# Exploring a nanobody interface by single swaps

The target was a lysidine-tRNA(Ile) synthetase C-terminal domain-containing protein from Pedobacter sp., possibly just one domain of it. The site lay mostly on loops and combined hydrophobic side chains, positive charges and exposed backbone.

Target sequence: MINRDYLVIVDKNNDGISNQFIHPSTKSVFFGKDEFALSFSTEIKFEANQNKAFVNADKLIFPLILRNWQNGDKFIPLGMRQPKKVSDFFIDEKVPLHLKASTAILINGNGDIIWIAGMRQDNRYKLTTATKKVAIFELKKK

Starting nanobody, 114 residues: QVQLVETGGGLVQPGGSLRLSCTASGFTGSILEMTWYRQAPGKQRELVAVIQTIYGFINYTDSVRGRFTISRDNTKNMVYLQMNSLKPEDTAVYYCNVEDLGSWGQGTQVTVSS

Predicted complex (target, then binder):
Amino acid sequence: MINRDYLVIVDKNNDGISNQFIHPSTKSVFFGKDEFALSFSTEIKFEANQNKAFVNADKLIFPLILRNWQNGDKFIPLGMRQPKKVSDFFIDEKVPLHLKASTAILINGNGDIIWIAGMRQDNRYKLTTATKKVAIFELKKK
Amino acid sequence: QVQLVETGGGLVQPGGSLRLSCTASGFTGSILEMTWYRQAPGKQRELVAVIQTIYGFINYTDSVRGRFTISRDNTKNMVYLQMNSLKPEDTAVYYCNVEDLGSWGQGTQVTVSS
Repeated sequence: MINRDYLVIVDKNNDGISNQFIHPSTKSVFFGKDEFALSFSTEIKFEANQNKAFVNADKLIFPLILRNWQNGDKFIPLGMRQPKKVSDFFIDEKVPLHLKASTAILINGNGDIIWIAGMRQDNRYKLTTATKKVAIFELKKK
Repeated sequence: QVQLVETGGGLVQPGGSLRLSCTASGFTGSILEMTWYRQAPGKQRELVAVIQTIYGFINYTDSVRGRFTISRDNTKNMVYLQMNSLKPEDTAVYYCNVEDLGSWGQGTQVTVSS
């Protein structure tokens, strides 16, 4: 009997990349060709990089979900206070049509969007002086 | 605890300018976000401008973009709102806040006469 640990199965059901789950112990996952890494810090710090999100880990409810965006998805973009449809965000940011279909979103365990990967984090997960733990997500495009 | 004091309001003609100031005292450590809100009579308080120092991010509500400028004094816990090209619809009590604390100052009245 072959060990199933040797088999890498790509699920392409229903024309999509399979959802991925992120646990506190997760170092990285693949979503399609891209690698998503997770690390933590107890120091409040930030680095400007569109492929990184620096969020308040105190608000995370694991497991997190990494999936493609869908019509009707809403988030509160960093620096705003009101929900915006992800589709409207793409229009406002002039995102090319072919990139919209492949855009991944990171979902908190309560259903909130945390990050439009490679683009913008949600304002509800911003760092504050009360933040005890920072979660750092990195999109490594291949 | 944290006290917020807004100053710089007044009466101004349409097209005029005002500079609002906000002092935050009693806050320990570096403030990561400072905001301006406004509340017109009979309306809910609305966001006007935000400066998020840790992210290097500034944003404005659409109705003031290009006319208002938020800034802060990094050596003091002070934030400013430079308001240019004022319109009657800018008439409101203006409030500052830090990291969306649940308490507010008394605000400063801005009145733009038509």

Numbering is sequential along each chain and follows no antibody scheme. The binder's CDR2 lay against target F46, L78 and G79, while CDR1 and CDR3 met target R81, K126 and the stretch from L127 to T129.

All structures and outcomes were computed, so they are plausible estimates rather than measurements. Each mutant carried one swap and was compared with the incumbent, the best design so far.

## CDR2 and the surface around target F46 and L78

The first swap was Y55→V. The binder's tyrosine touched target F46, L78, Q121, K126 and L127, with hydrogen bonds to Q121 and the backbone of target F54 and L127. The predicted verdict was a greatly impaired binder. Valine only grazed target E47, A48 and N49, and contacts changed elsewhere. It was probably too short to fill the tyrosine's place.

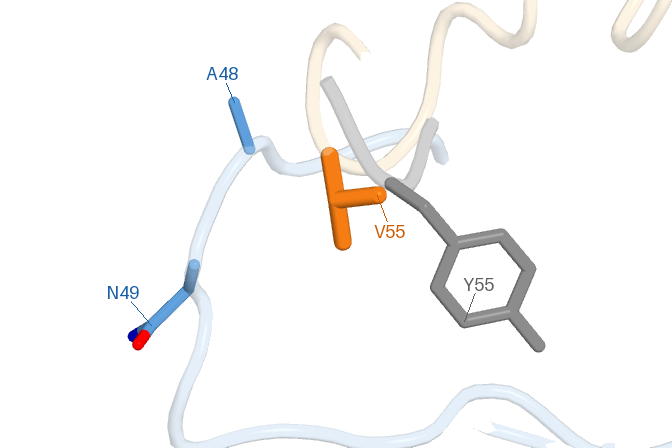
Y55→V near target A48 and N49, with the old binder laid onto the new pose, the old side chain gray, the new one orange and target residues blue. In every panel, a dashed line is a polar contact in that particular model; only those that persist from model to model count as bonds in the text.

Y55→I replaced the same extensively connected tyrosine with isoleucine. The computed consequence was that binding worsened sharply. Isoleucine reached only target L78, suggesting that hydrophobicity could not substitute for a long ring tipped with a hydrogen-bonding group.

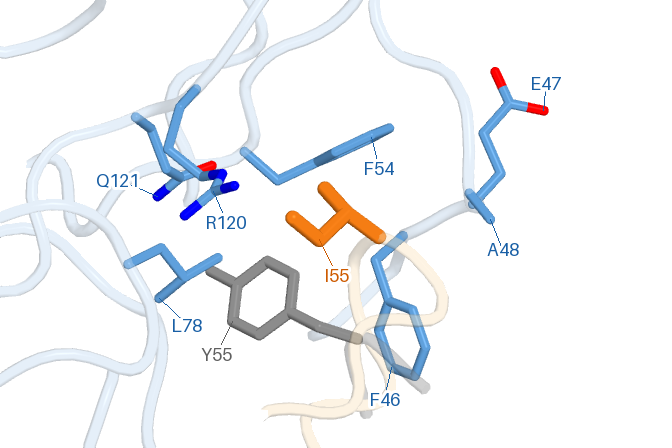
Y55→I among target residues including F46, F54, L78 and Q121.

V50→A trimmed a binder side chain that rested on target G79. With this swap introduced, the prediction was much looser binding. The mutant could not be placed reliably on the target, so its contacts were unknown. Glycine leaves its backbone exposed, and valine may have supplied the bulk needed to cover it.

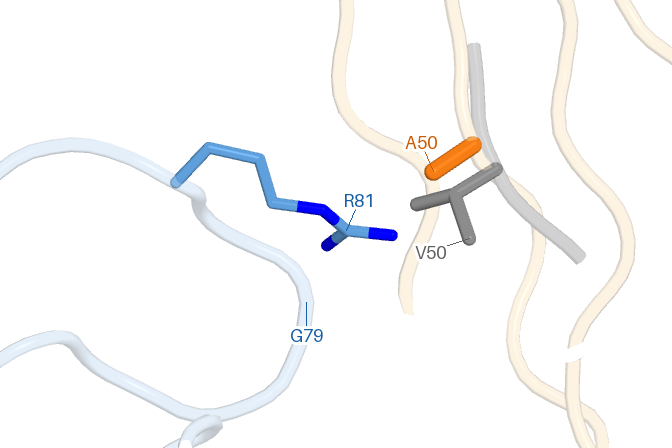
V50→A beside target G79 and R81.

Q52→V removed a binder glutamine that touched target L78 and hydrogen-bonded to N123. The modelled verdict was a severely impaired binder. Valine still met L78, but the pose moved: binder L32 traded target T128 and T129 for F46, which binder Y55 lost. A nonpolar side chain branching close to the backbone may have disturbed how CDR2 sat.

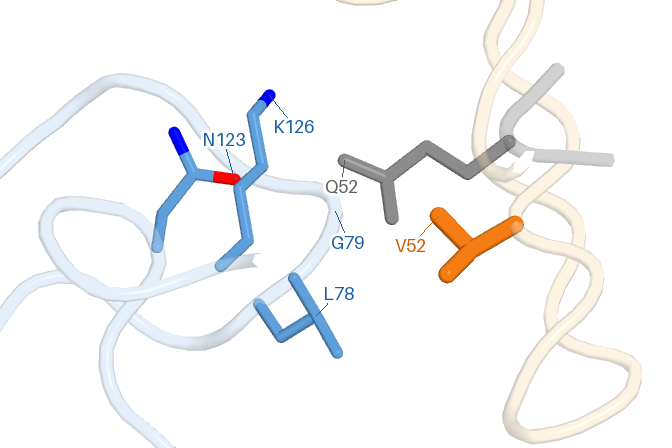
Q52→V with target L78, G79, N123 and K126.

Y55→H put a smaller, polar ring where the binder's tyrosine linked target F46, L78, Q121 and L127. As a result, predicted binding worsened. Histidine retained only the F46 contact, probably because it could not reach the tyrosine's hydrogen-bond partners.

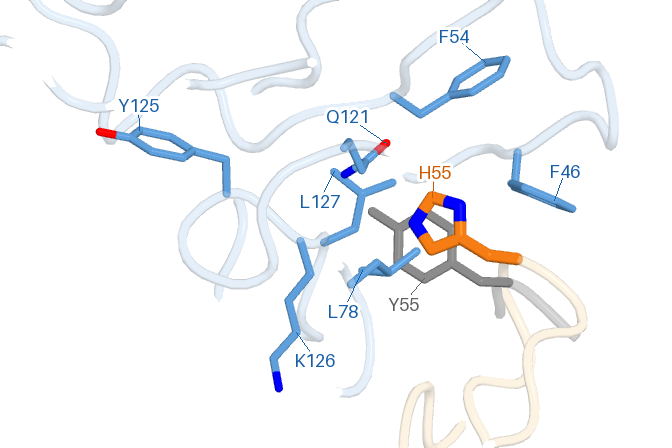
Y55→H among target residues including F46, L78, Q121 and L127.

I54→Y enlarged a binder residue that leaned on target F46. Introducing it gave looser modelled binding. Tyrosine kept that contact but added none, while binder F27, Q52 and Y55 lost their contacts with target T129, N123 and K126, respectively. The larger ring may have nudged the interface out of alignment.

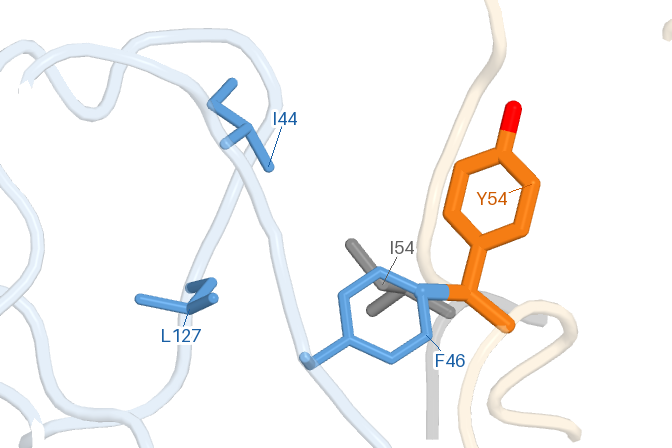
I54→Y beside target I44, F46 and L127.

Y55→F removed just the hydroxyl from the binder tyrosine that hydrogen-bonded to target Q121, F54 and L127. The computed verdict was an impaired binder. Phenylalanine lay against target A48 and L78, and other contacts rearranged, suggesting that the hydroxyl had helped to seat the ring.

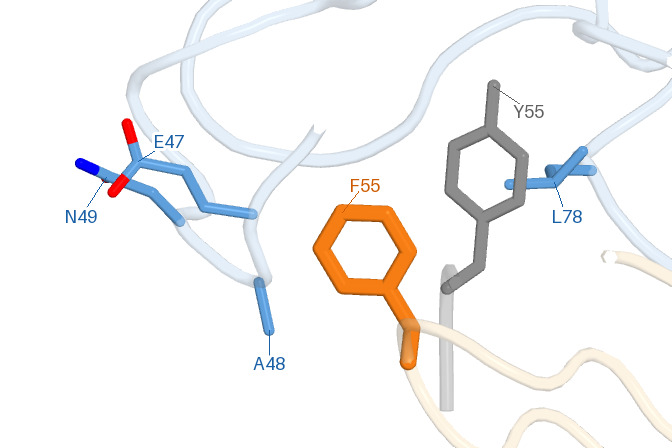
Y55→F near target E47, A48, N49 and L78, with the old binder laid onto the new pose.

G56→R added a long, charged side chain at a binder position with no lasting target contact. The predicted consequence was that binding improved, and this mutant became the incumbent. Arginine found no consistent partner either, so the contacts did not explain the gain.

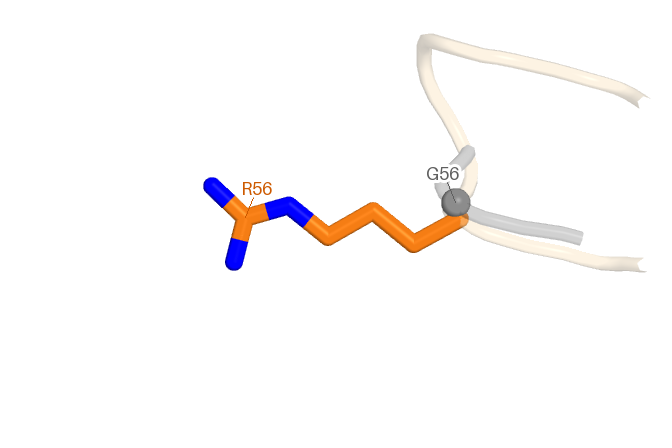
G56→R, with no target residue near enough to draw.

## The target loops at T129, G79 and F46

E99→S, made with R56 in place, shortened a CDR3 glutamate that touched target T128 and T129 and hydrogen-bonded to both the side chain and backbone of T129. Once it was introduced, expected binding was far looser. Serine merely brushed T129, and binder E33 lost its packing against target K126. Although serine can form hydrogen bonds, it probably lacked the reach here.

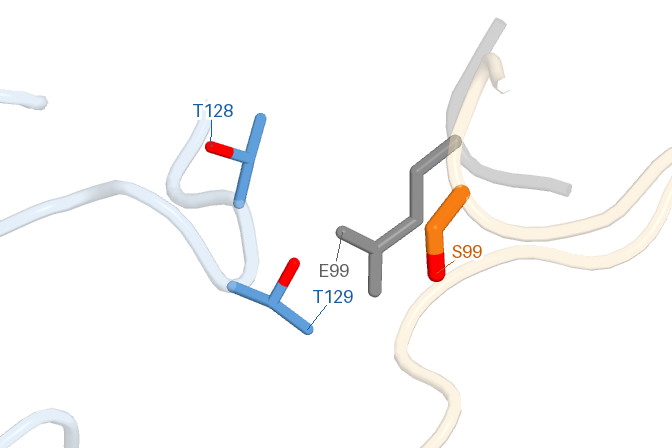
E99→S beside target T128 and T129.

V50→T exchanged a methyl for a hydroxyl on the binder residue covering target G79. The predicted verdict was a weaker binder. Threonine made only glancing contact with target G79 and R81, although binder T35 gained a hydrogen bond to R81. Since valine and threonine have similar shapes, this spot seemed to prefer a nonpolar surface.

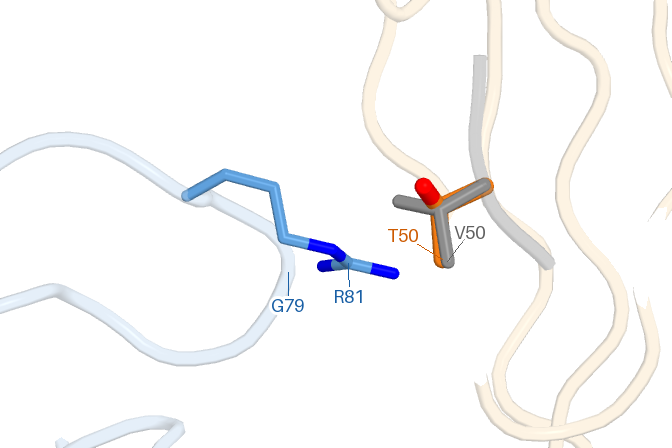
V50→T with target G79 and R81.

I54→L moved the branch point of a binder side chain that, in the incumbent, touched target K45 and F46. Computed binding improved as a result, and L54 was carried forward with R56. Leucine contacted target F46 and L127, while binder Q52 lost target L78 and N123 and binder F57 lost target R120. A better fit between two hydrophobic residues may have outweighed those losses.

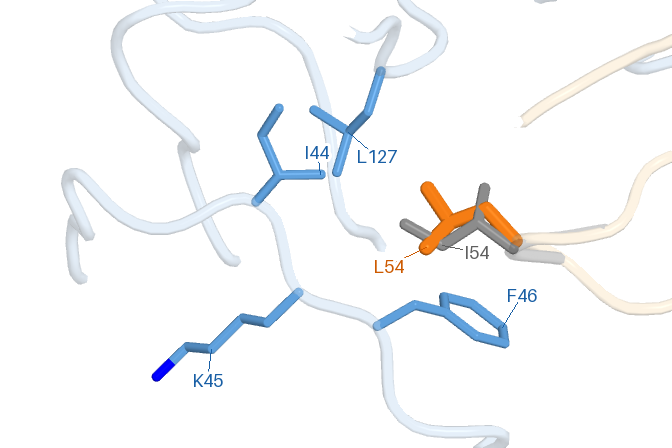
I54→L among target I44, K45, F46 and L127.

## CDR1 and CDR2 along target K126 to T129

S30→K lengthened a CDR1 residue that only skimmed target T129. With lysine introduced, predicted binding stayed about the same, and the incumbent was kept. The new side chain also just skimmed T129, suggesting a peripheral position with room for a charge but no partner for it.

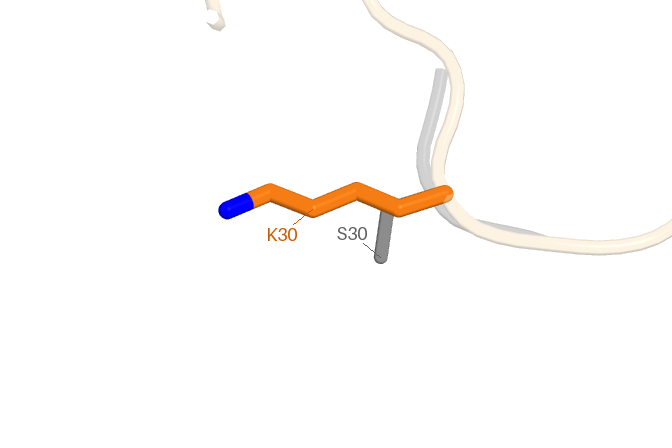
S30→K, with no target residue close enough to be shown.

Q52→N shortened a binder glutamine that by then only grazed target K126. The modelled verdict was an improved binder, and N52 joined L54 and R56 in the incumbent. Asparagine had no persistent target contact, but binder L54 gained one with target K45. The smaller polar residue may have helped indirectly by letting CDR2 settle.

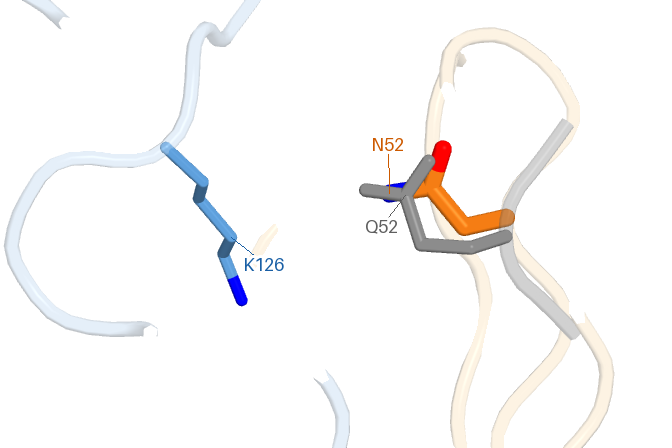
Q52→N beside target K126.

Y55→F was tried again in this remodelled CDR2, where the tyrosine still had all its original target partners. The consequence was worse predicted binding. This time the ring kept its contacts with target F46, L78, Q121, K126 and L127, but the hydrogen bonds disappeared, as did the packing of binder E33 against K126. With ring contacts preserved, this mutant pointed more directly to the value of the hydroxyl.

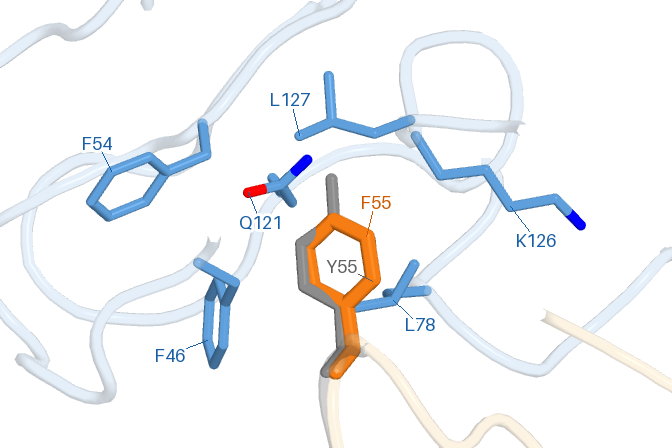
Y55→F among target F46, F54, L78, Q121, K126 and L127.

F27→D replaced a CDR1 ring that rested on target T129 with a short acid. Introducing it loosened computed binding. Aspartate made no stable target contact. The likely cost was lost packing, since the uncharged threonine offered no salt bridge in return.

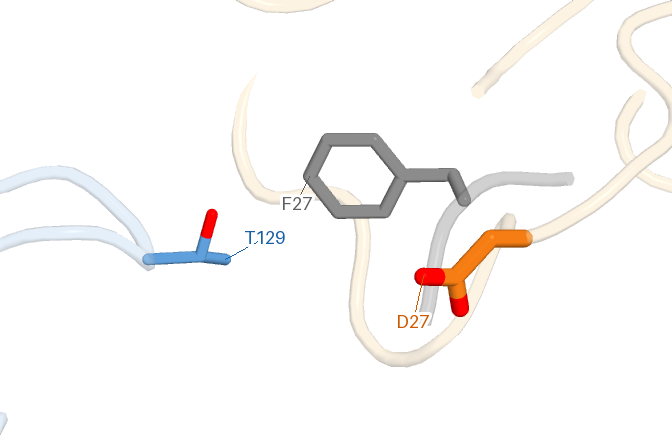
F27→D beside target T129.

## The binder's acidic residues

E33→Y put a neutral ring in place of a CDR1 glutamate that formed salt bridges with target R81 and K126. The predicted verdict was a heavily impaired binder. No dependable binding arrangement emerged. Lost charge pairing and added bulk were both plausible causes, and this mutant could not separate them.

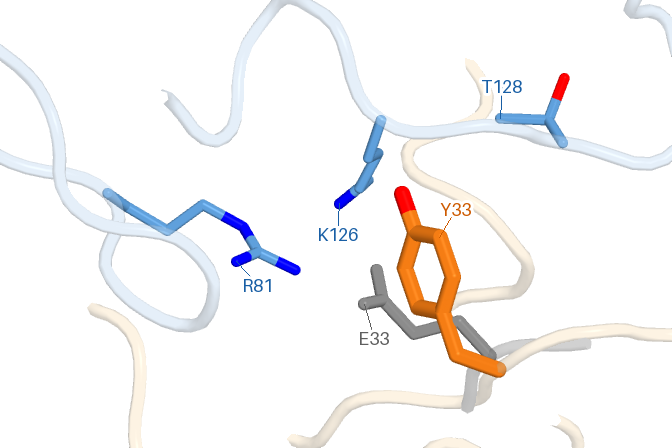
E33→Y near target R81, K126 and T128, with the mutant laid onto the earlier design's pose.

E99→T revisited the binder glutamate that held target T128 and T129. In consequence, modelled binding worsened greatly. Threonine touched only T128. New hydrogen bonds joined the backbone of binder S30 and L32 to T129, and binder D100 to T128. However, D100 lost its salt bridge to target R81, and binder V50 and L54 lost target G79 and K45, respectively. The shorter residue apparently drew the binder toward one loop at the expense of others.

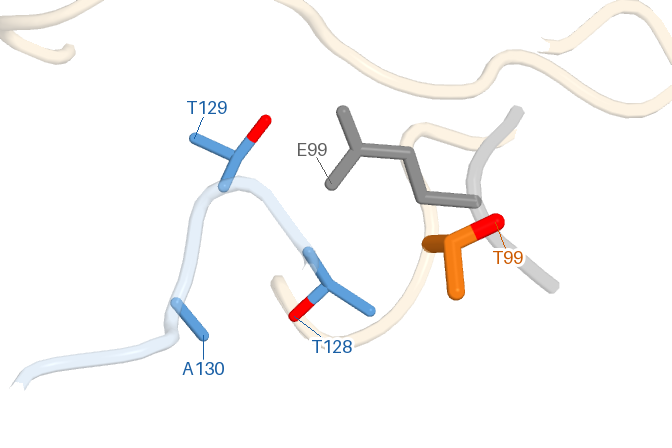
E99→T with target T128, T129 and A130.

D100→Q substituted a neutral amide for the CDR3 aspartate that formed salt bridges with target R81 and K126. With it introduced, expected binding was much looser. Glutamine still touched R81 and hydrogen-bonded to K126, while binder V50 lost target G79. Neutral contacts seemed a poor replacement for a complementary charge.

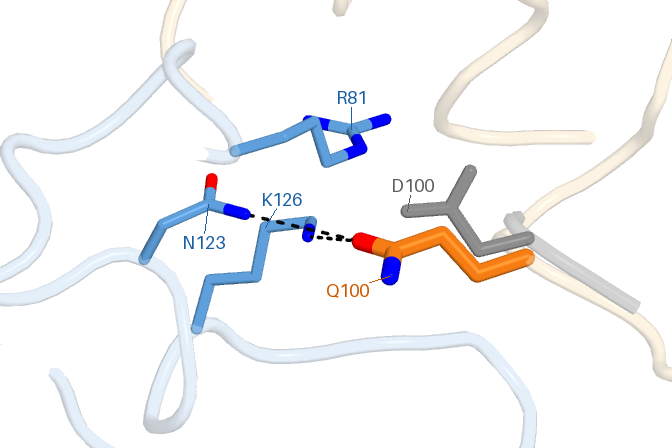
D100→Q beside target R81, N123 and K126.

## The whole interface

The best design combined Q52→N, I54→L and G56→R, all in CDR2. It was predicted to bind far better than the starting nanobody, and its interface was modelled with confidence.

Final sequence: QVQLVETGGGLVQPGGSLRLSCTASGFTGSILEMTWYRQAPGKQRELVAVINTLYRFINYTDSVRGRFTISRDNTKNMVYLQMNSLKPEDTAVYYCNVEDLGSWGQGTQVTVSS

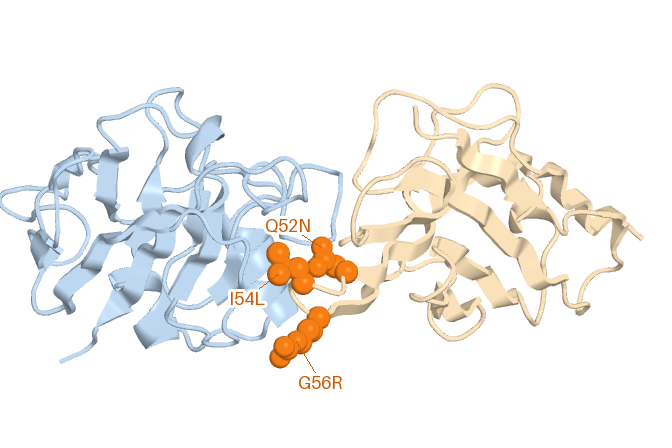
The final complex, with the target pale blue, the binder pale orange and the side chains that differ from the start as orange spheres.

The predictions favored tyrosine at binder position 55, where it combined packing against target F46 and L78 with hydrogen bonds to Q121 and the target backbone. They also favored acids at binder positions 33 and 100, facing target R81 and K126, and a glutamate at 99 long enough to engage target T129. Nonpolar binder residues supported these anchors: V50 on target G79, L54 on target F46 and L127, and F27 on target T129.

Away from direct contact, the predictions preferred asparagine at binder position 52 and arginine at 56, for less certain reasons, and tolerated lysine at 30. They argued against removing the hydroxyl or ring at 55, neutralizing 33 or 100, shortening 99, making 50 smaller or polar, and placing aspartate at 27, valine at 52 or tyrosine at 54. Overall, they favored keeping the anchors intact and adjusting the CDR2 residues around the tyrosine.